The starting design is a nanobody that sits against a helical face of dynein light chain from flowering plants (Mesangiospermae), with its CDR2 loop reaching across to a neighbouring strand. All structures and binding effects described here are computed, and none has been measured.

Target sequence: MLEGKAVVGETDMLQTMQQDALHLAAKALDIFDVTESTDIARFIKKDFDRVHGPGWQCIVGMDFGSFVTHYHGCFIHFCIGNLAILLFKGLGREVVSSTGDC

Starting nanobody: EVQLVESGGGLVQPGGSLRLSCAASGFSFSNSYYIGWVRRAPGKGEELVAYILPKYQFTWYADSVKGRFTISADISKNTAYLQMNSLRVEDTAVYYCARLKRALGNEPVPDYWGQGTLVTVSS

Co-folded model of the target and the binder:
């Protein structure tokens, strides 16, 4: 039911990379329900890692705060309807973790 | 069968405006399909002008038309529009509506084409 417009918020990505992020979010929402935020995040991160190199982090939810350090050109925050998506390439060794509802 | 029917081309003076329409059938804008406009001018190759993903209203514009052209879509009418403002002589071309396929890391590529509509910008 979350069929709202996509709105790009803060980003330093090149336009083509922004379009990749939006495309992946659209594909994820064709597969997963909006409540499956971890699955959406995993889907976006894994394909972004495959195409744009490893180290991408993705957070998906309705309401979250964030404060991150990222490589230049490797940050986007956007929404599709009420669903917020943060995608960035941060510093650190590759370790994959997910969070559930508290 | 996928069909794309363009309309709205014509002759216009520099600085003028035109609105192109593309009525689609054989697929629905309520699904995640990209629709766009490709233009072909004499002596030049094909140029992807703009596209939209109507379901979520993602848009993209070529640098040559940013700020002057606006792409939109009406999902209920299964129709896309290209509003062309501040037209220049170099915008003269045949404009094709196209359905586009996107692969990550690559520009979208047309998989279905309309017949085209001529836009001539001339004094």
């Amino acid at each position: 039911m979350l069929e709202g417009k996509a709105v790009v918020g803060e980003t330093d990505m090149l336009q083509t990379m922004q379009q990749d992020a939006l495309h992946l979010a659209a594909k994820a929402l064709d597969i997963f329900d909006v409540t499956e935020s971890t699955d959406i995040a995993r889907f976006i991160k894994k394909d972004f890692d495959r195409v744009h190199g490893p180290g991408w982090q993705c957070i998906v939810g309705m309401d979250f705060g964030s404060f991150v350090t990222h490589y230049h050109g490797c940050f986007i925050h956007f929404c599709i309807g009420n669903l917020a998506i943060l995608l960035f390439k941060g510093l650190g060794r590759e370790v994959v973790s997910s969070t559930g509802d508290c | 069968e996928v069909q794309l029917v363009e309309s709205g081309g014509g002759l216009v003076q520099p600085g003028g405006s035109l609105r192109l329409s593309c009525a689609a059938s054989g697929f629905s804008f309520s699904n995640s399909y990209y629709i766009g406009w490709v233009r072909r001018a004499p002596g030049k190759g094909e140029e992807l002008v703009a596209y939209i993903l109507p379901k979520y209203q993602f848009t993209w514009y070529a640098d040559s038309v940013k700020g002057r052209f606006t792409i939109s879509a009406d999902i209920s009418k299964n129709t896309a529009y290209l509003q062309m403002n501040s037209l220049r002589v170099e915008d003269t071309a045949v404009y094709y509506c196209a359905r586009l396929k996107r692969a990550l890391g690559n520009e979208p590529v047309p998989d279905y084409w309309g017949q085209g509509t001529l836009v001539t910008v001339s004094s």

Numbering runs sequentially along each chain and follows no antibody scheme. In CDR1, Ser32 and Tyr34 hydrogen-bond to target Asp30 and His23, respectively. In CDR2, Lys55 forms a salt bridge with target Asp30, Tyr56 lies against target Ala26, Leu29 and Ile80, and Phe58, Thr59 and Trp60 cover target Leu22, Gln19 and Gln15. In CDR3, Arg102, Leu104 and Gly105 gather around target Asp20. Each mutant is made from, and compared with, the best design so far, called the parent sequence.

Tyr56Ala is predicted to weaken binding greatly. The tyrosine pairs its backbone with that of target Ala6 and lays its ring on a nonpolar patch formed by target Ala26, Leu29 and Ile80. With alanine, the nanobody cannot be placed reliably, probably because a methyl group covers too little of that patch.

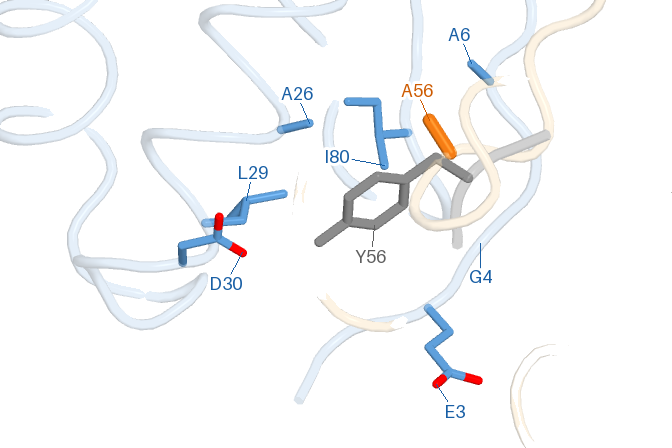
Tyr56Ala, with the old side chain in gray, the new one in orange, and target residues including Ala26, Leu29 and Ile80 in blue. The close-ups each come from a single predicted structure, whose polar contacts are dashed; a bond that most other predictions lack is treated as absent in the text.

The modelled complex bearing Arg102His is likely tighter than that of the parent sequence. Arginine forms a salt bridge with target Asp20 and a hydrogen bond to the backbone of target Thr16. Histidine trades these for a hydrogen bond to Asp20 and still rests against target Gln19 and His23. A compact ring may fit here with less loss of flexibility than a long chain. The swap is carried forward.

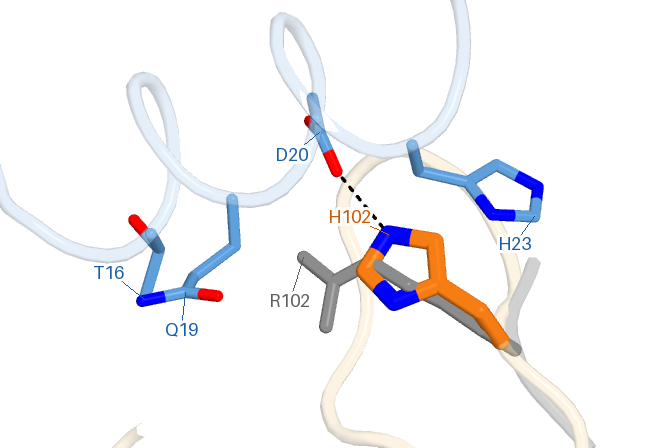
Arg102His beside target Thr16, Gln19, Asp20 and His23.

The Tyr56Leu mutation severely compromises predicted affinity. Leucine keeps the backbone pairing with target Ala6 and touches target Ala26 and Ile80, but loses target Leu29 and the hydrogen bond that the tyrosine makes to target Asp30 in this parent. Binder Tyr34 also loses its bond to target His23. New contacts from binder Ser32 and Lys55 apparently do not compensate.

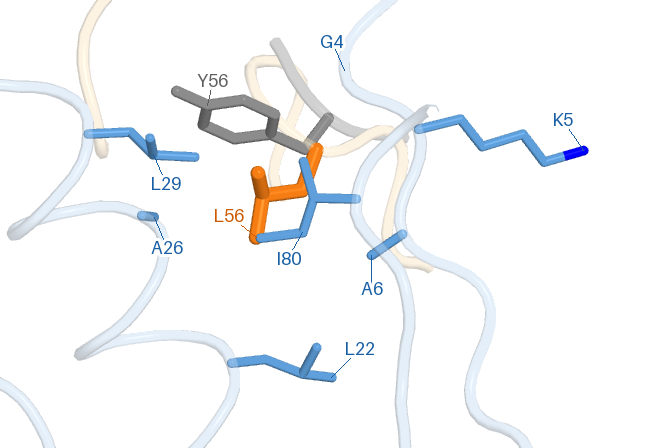
Tyr56Leu among target Ala6, Ala26, Leu29 and Ile80.

Computed against the parent sequence, His102Asn is strongly negative for binding. The histidine lies on target Gln19 and His23 while bonding to target Asp20, whereas the mutant has no dependable binding geometry. Asparagine can also donate a hydrogen bond, so the missing ingredient may be the larger packing surface that histidine and arginine both offer.

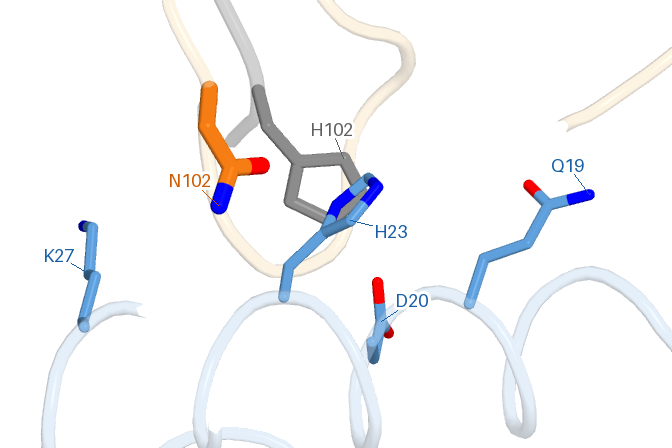
His102Asn near target Gln19, Asp20, His23 and Lys27.

Phe58Leu is expected to improve binding. Phenylalanine touches target Gln19 and Leu22, and leucine keeps only the Leu22 contact. Meanwhile the backbone of binder Thr59 regains a hydrogen bond to Gln19 that the starting design has and the parent sequence lacks. The smaller side chain may let the loop settle more comfortably against the helix. Leu58 joins His102 in the parent sequence.

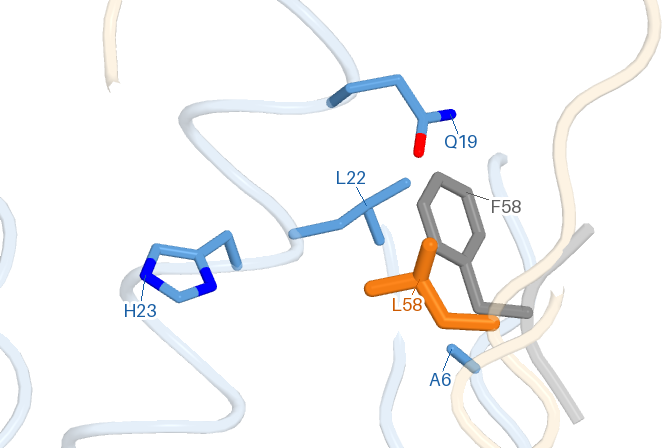
Phe58Leu with target Ala6, Gln19, Leu22 and His23.

With Tyr56Arg, the complex is predicted to be far looser than with the parent sequence. No trustworthy pose emerges, so the new contacts are unknown. Arginine could in principle pair with target Asp30, but it probably makes a poor replacement for an aromatic ring on the nonpolar surface of target Ala26, Leu29 and Ile80.

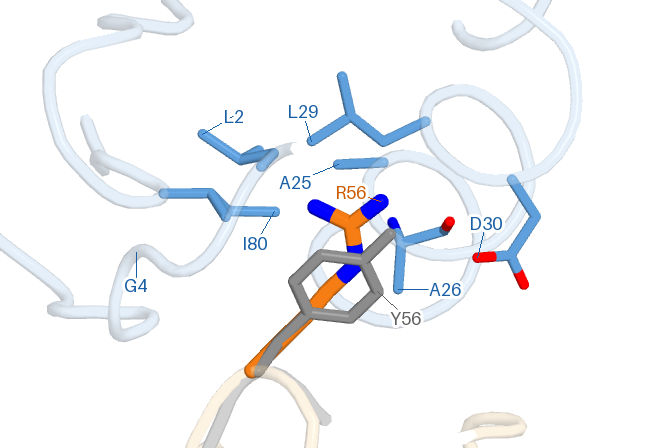
Tyr56Arg laid onto the earlier design's pose, near target Ala26, Leu29, Asp30 and Ile80.

The Ser32Thr swap lowers predicted affinity. Threonine preserves the hydrogen bond to target Asp30, but binder Tyr56 loses its contacts with target Leu29 and Asp30, and binder Thr59 loses its backbone bond to target Gln19. Although binder Leu58 gains a contact with target Ala6, the added methyl group seems to disturb the seating of CDR2.

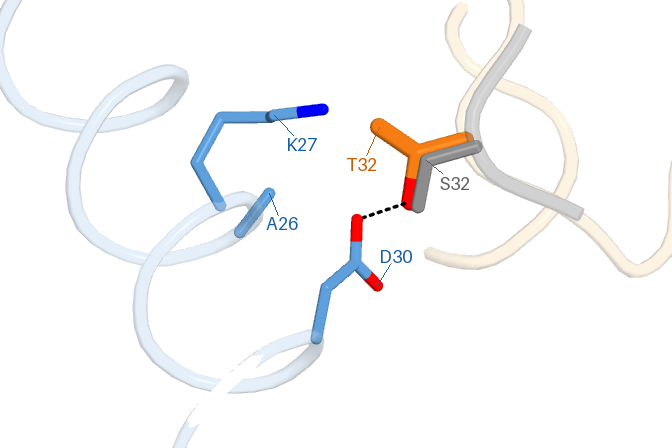
Ser32Thr beside target Ala26, Lys27 and Asp30.

For Ala103Val, the computed outcome is positive for binding. Both residues merely graze target Asp20, so direct contacts do not explain the gain. Elsewhere, binder Lys55 acquires a backbone-to-backbone hydrogen bond with target Glu3, and binder Leu58 meets target Ala6. The branched valine may act indirectly, through the shape of CDR3 or the angle of approach. It is retained along with His102 and Leu58.

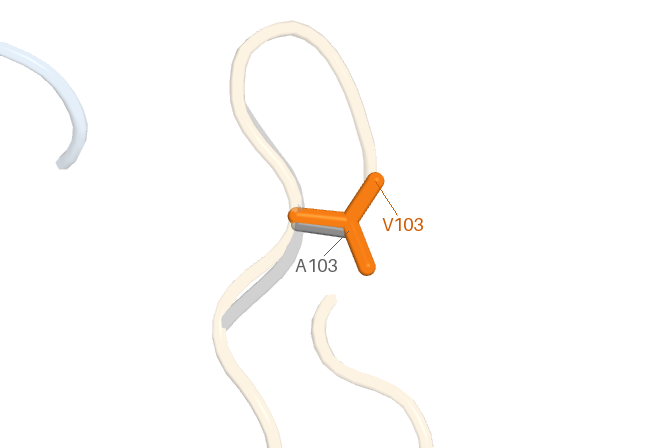
Ala103Val, with no target residue close enough to be drawn.

Thr59His is predicted to weaken binding sharply. Threonine bonds through its backbone to target Gln19, while histidine makes no persistent contact with the target. Binder Lys55 and Tyr56 also lose their hold on target Glu3. Since the bond lost at position 59 belongs to the main chain, the threonine side chain probably matters by supporting the conformation of CDR2.

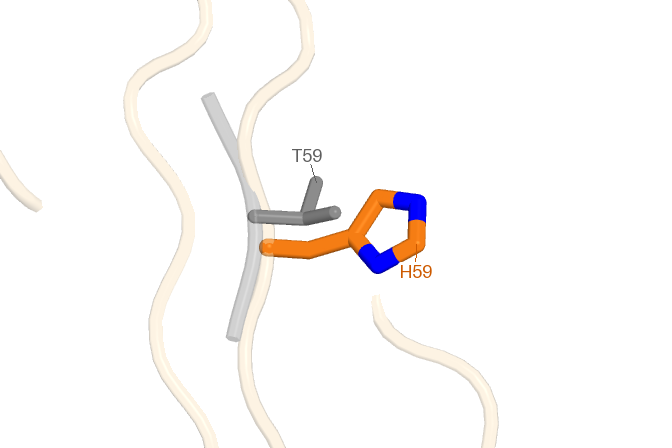
Thr59His, with no target residue near enough to appear.

The modelled complex bearing Tyr56Leu, now in a parent sequence that includes Leu58 and Val103, is likely much looser. Leucine again holds target Ala6, Ala26 and Ile80 but misses target Leu29 and Asp30, and the contacts with target Glu3 disappear too. Binder Ser32 gains contacts with target Ala26 and Lys27, while binder Trp60 leaves target Gln19. The improvements elsewhere do not appear to make the tyrosine dispensable.

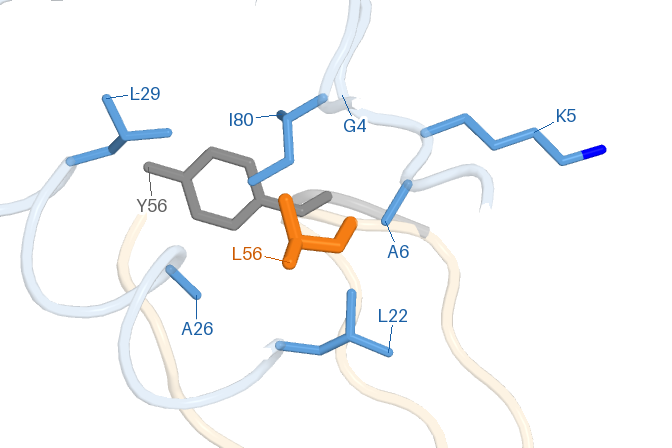
Tyr56Leu in this later parent, with target Ala6, Ala26, Leu29 and Ile80.

The Leu53Glu mutation greatly compromises expected affinity. Leucine only brushes target Ala26, yet the mutant cannot be positioned with any certainty, so the contacts give little explanation. A carboxylate may be costly to shield from water beside that nonpolar residue, or the leucine may help to organize the binder's own loop.

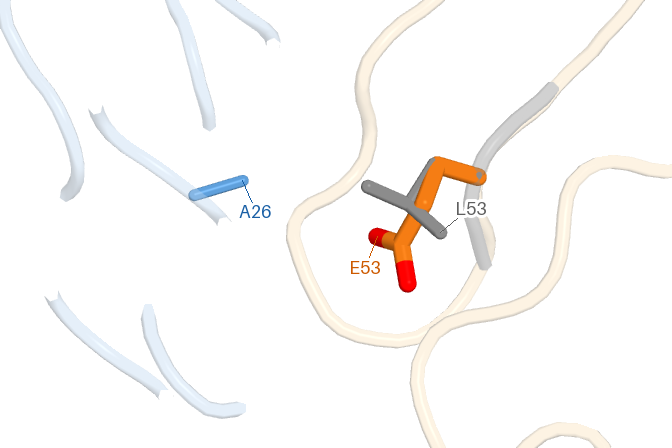
Leu53Glu laid onto the earlier design's pose, beside target Ala26.

Relative to the parent sequence, Leu104Pro is computed to be negative for binding. Leucine nestles among target Asp20, Leu24, Asp47 and Val51, whereas proline scarcely reaches Asp20 and Val51. Binder His102 shifts its packing from target Gln19 to Asp20, and binder Lys55 loses its bond to target Glu3. Proline is probably too short for the site and may also constrain the loop.

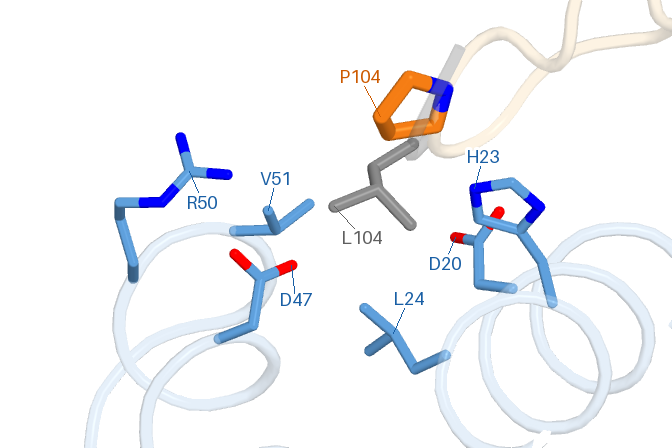
Leu104Pro facing target Asp20, Leu24, Asp47 and Val51.

Tyr34Leu weakens predicted binding by a wide margin. Both side chains lie against target His23, but only tyrosine can hydrogen-bond to it, and a new contact between binder Leu58 and that histidine does not make up the difference. The hydroxyl group is a plausible cause, though this swap removes the aromatic ring as well.

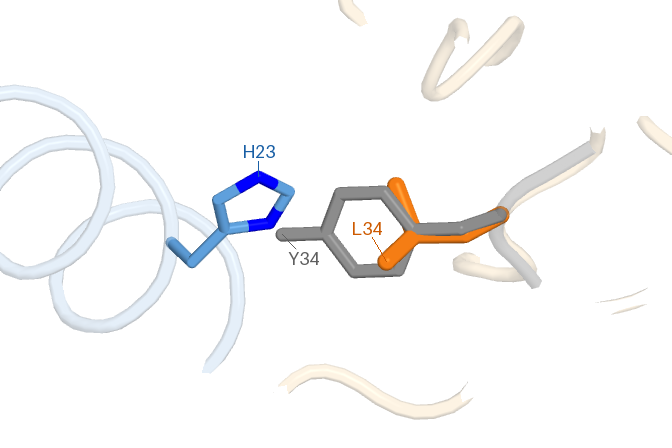
Tyr34Leu next to target His23.

The complex formed with Tyr56Asn is expected to be far looser than that of the parent sequence. Asparagine keeps the backbone pairing with target Ala6 and adds a hydrogen bond to the backbone of target Gly4. It gives up the bond to target Asp30 and all packing against target Glu3, Ala26, Leu29 and Ile80. A new polar contact seems a poor exchange for the surface that the ring covers.

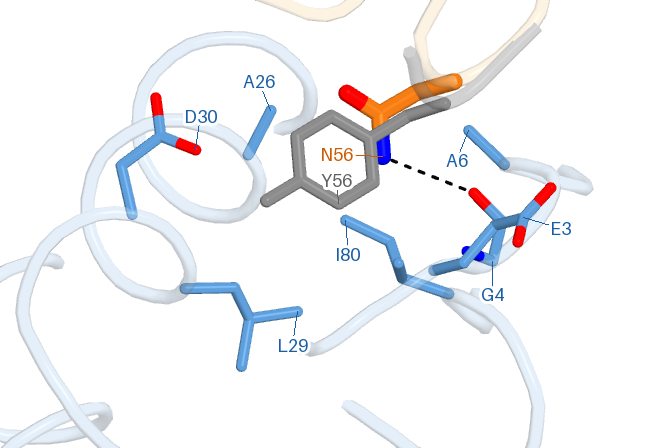
Tyr56Asn among target Gly4, Ala6, Ala26, Leu29, Asp30 and Ile80.

The Leu104Phe mutation leaves predicted affinity about the same. Phenylalanine keeps target Asp20, Leu24 and Val51 and exchanges target Asp47 for target His23, against which binder Tyr34 no longer packs. The site appears to have room for a ring without rewarding it, and the parent sequence keeps leucine.

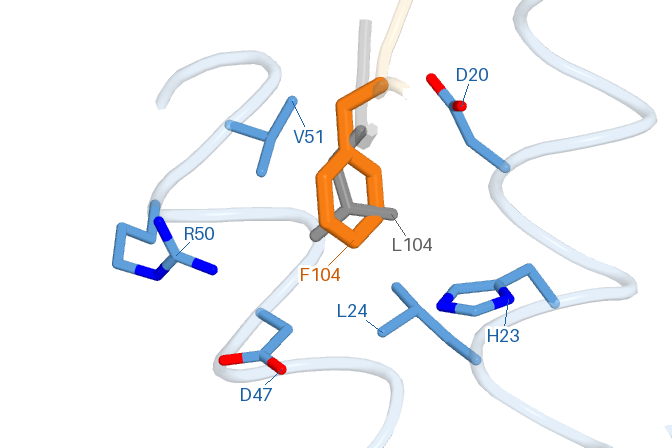
Leu104Phe with target Asp20, His23, Leu24, Asp47 and Val51.

The computed effect of Ser32Arg is negative for binding. In place of serine's hydrogen bond, arginine forms a salt bridge with target Asp30 and stretches along target Ala26 and Lys27. However, binder Tyr56 loses its own bond to Asp30, and binder Lys55 its backbone bond to target Glu3. As with threonine, a larger residue here seems to come at the expense of CDR2.

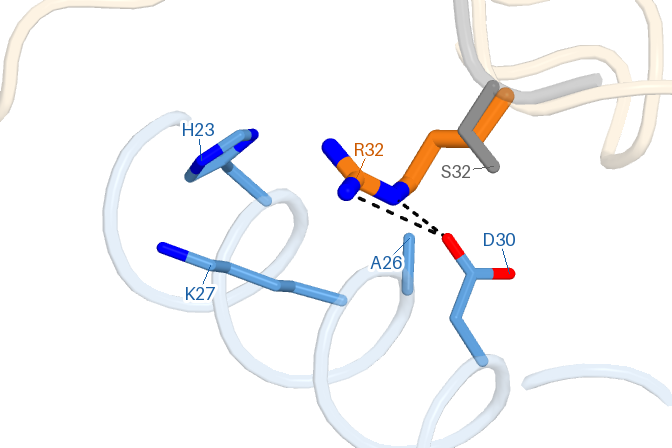
Ser32Arg beside target His23, Ala26, Lys27 and Asp30.

Leu104Tyr is predicted to have essentially no effect on binding. Like phenylalanine, tyrosine contacts target Asp20, His23, Leu24 and Val51 and lets go of target Asp47. Its hydroxyl finds no hydrogen-bond partner on the target, which is consistent with a site that mainly asks for nonpolar bulk. Leucine stays.

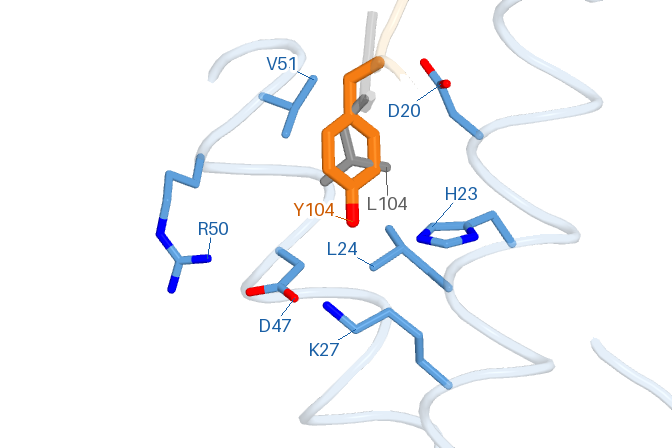
Leu104Tyr with target Asp20, His23, Leu24, Asp47 and Val51.

The best design of the series carries Phe58Leu, Arg102His and Ala103Val. It is predicted to bind far better than the starting design, and its interface is modelled with confidence.

Final nanobody: EVQLVESGGGLVQPGGSLRLSCAASGFSFSNSYYIGWVRRAPGKGEELVAYILPKYQLTWYADSVKGRFTISADISKNTAYLQMNSLRVEDTAVYYCARLKHVLGNEPVPDYWGQGTLVTVSS

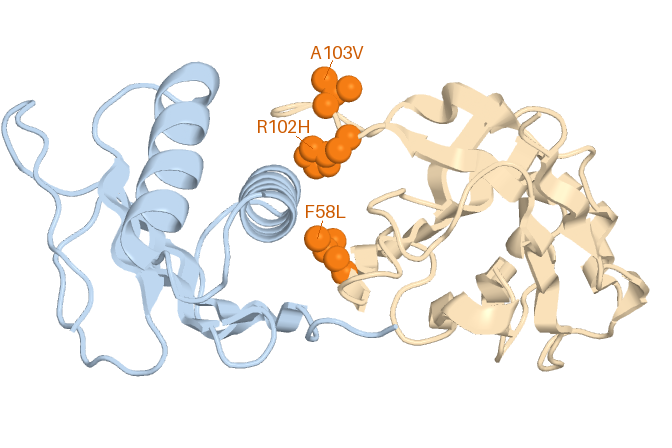
The whole final complex, with the target in pale blue, the binder in pale orange, and the side chains that differ from the start as orange spheres.

The predictions favor a binder that covers the target helix from Gln19 to Asp30 and pairs its backbone with the strand at target Ala6. Binder position 56 prefers tyrosine, whose ring spans target Ala26, Leu29 and Ile80 and whose hydroxyl can reach target Asp30. Alanine, leucine, arginine and asparagine all fare far worse there. Binder position 34 likewise favors tyrosine over leucine, probably because it both touches and hydrogen-bonds to target His23. Around target Asp20, the favored binder residues are histidine at 102, ahead of arginine and well ahead of asparagine, and a sizeable hydrophobic side chain at 104, where leucine, phenylalanine and tyrosine serve about equally.

Around these anchors, the predictions favor binder residues that appear to let the loops seat well: a small serine at 32, leucine over phenylalanine at 58, threonine at 59 and valine over alanine at 103. They argue against extra bulk at 32, glutamate at 53, histidine at 59 and proline at 104, and against gaining a local contact, even a salt bridge, at the cost of those made by CDR2.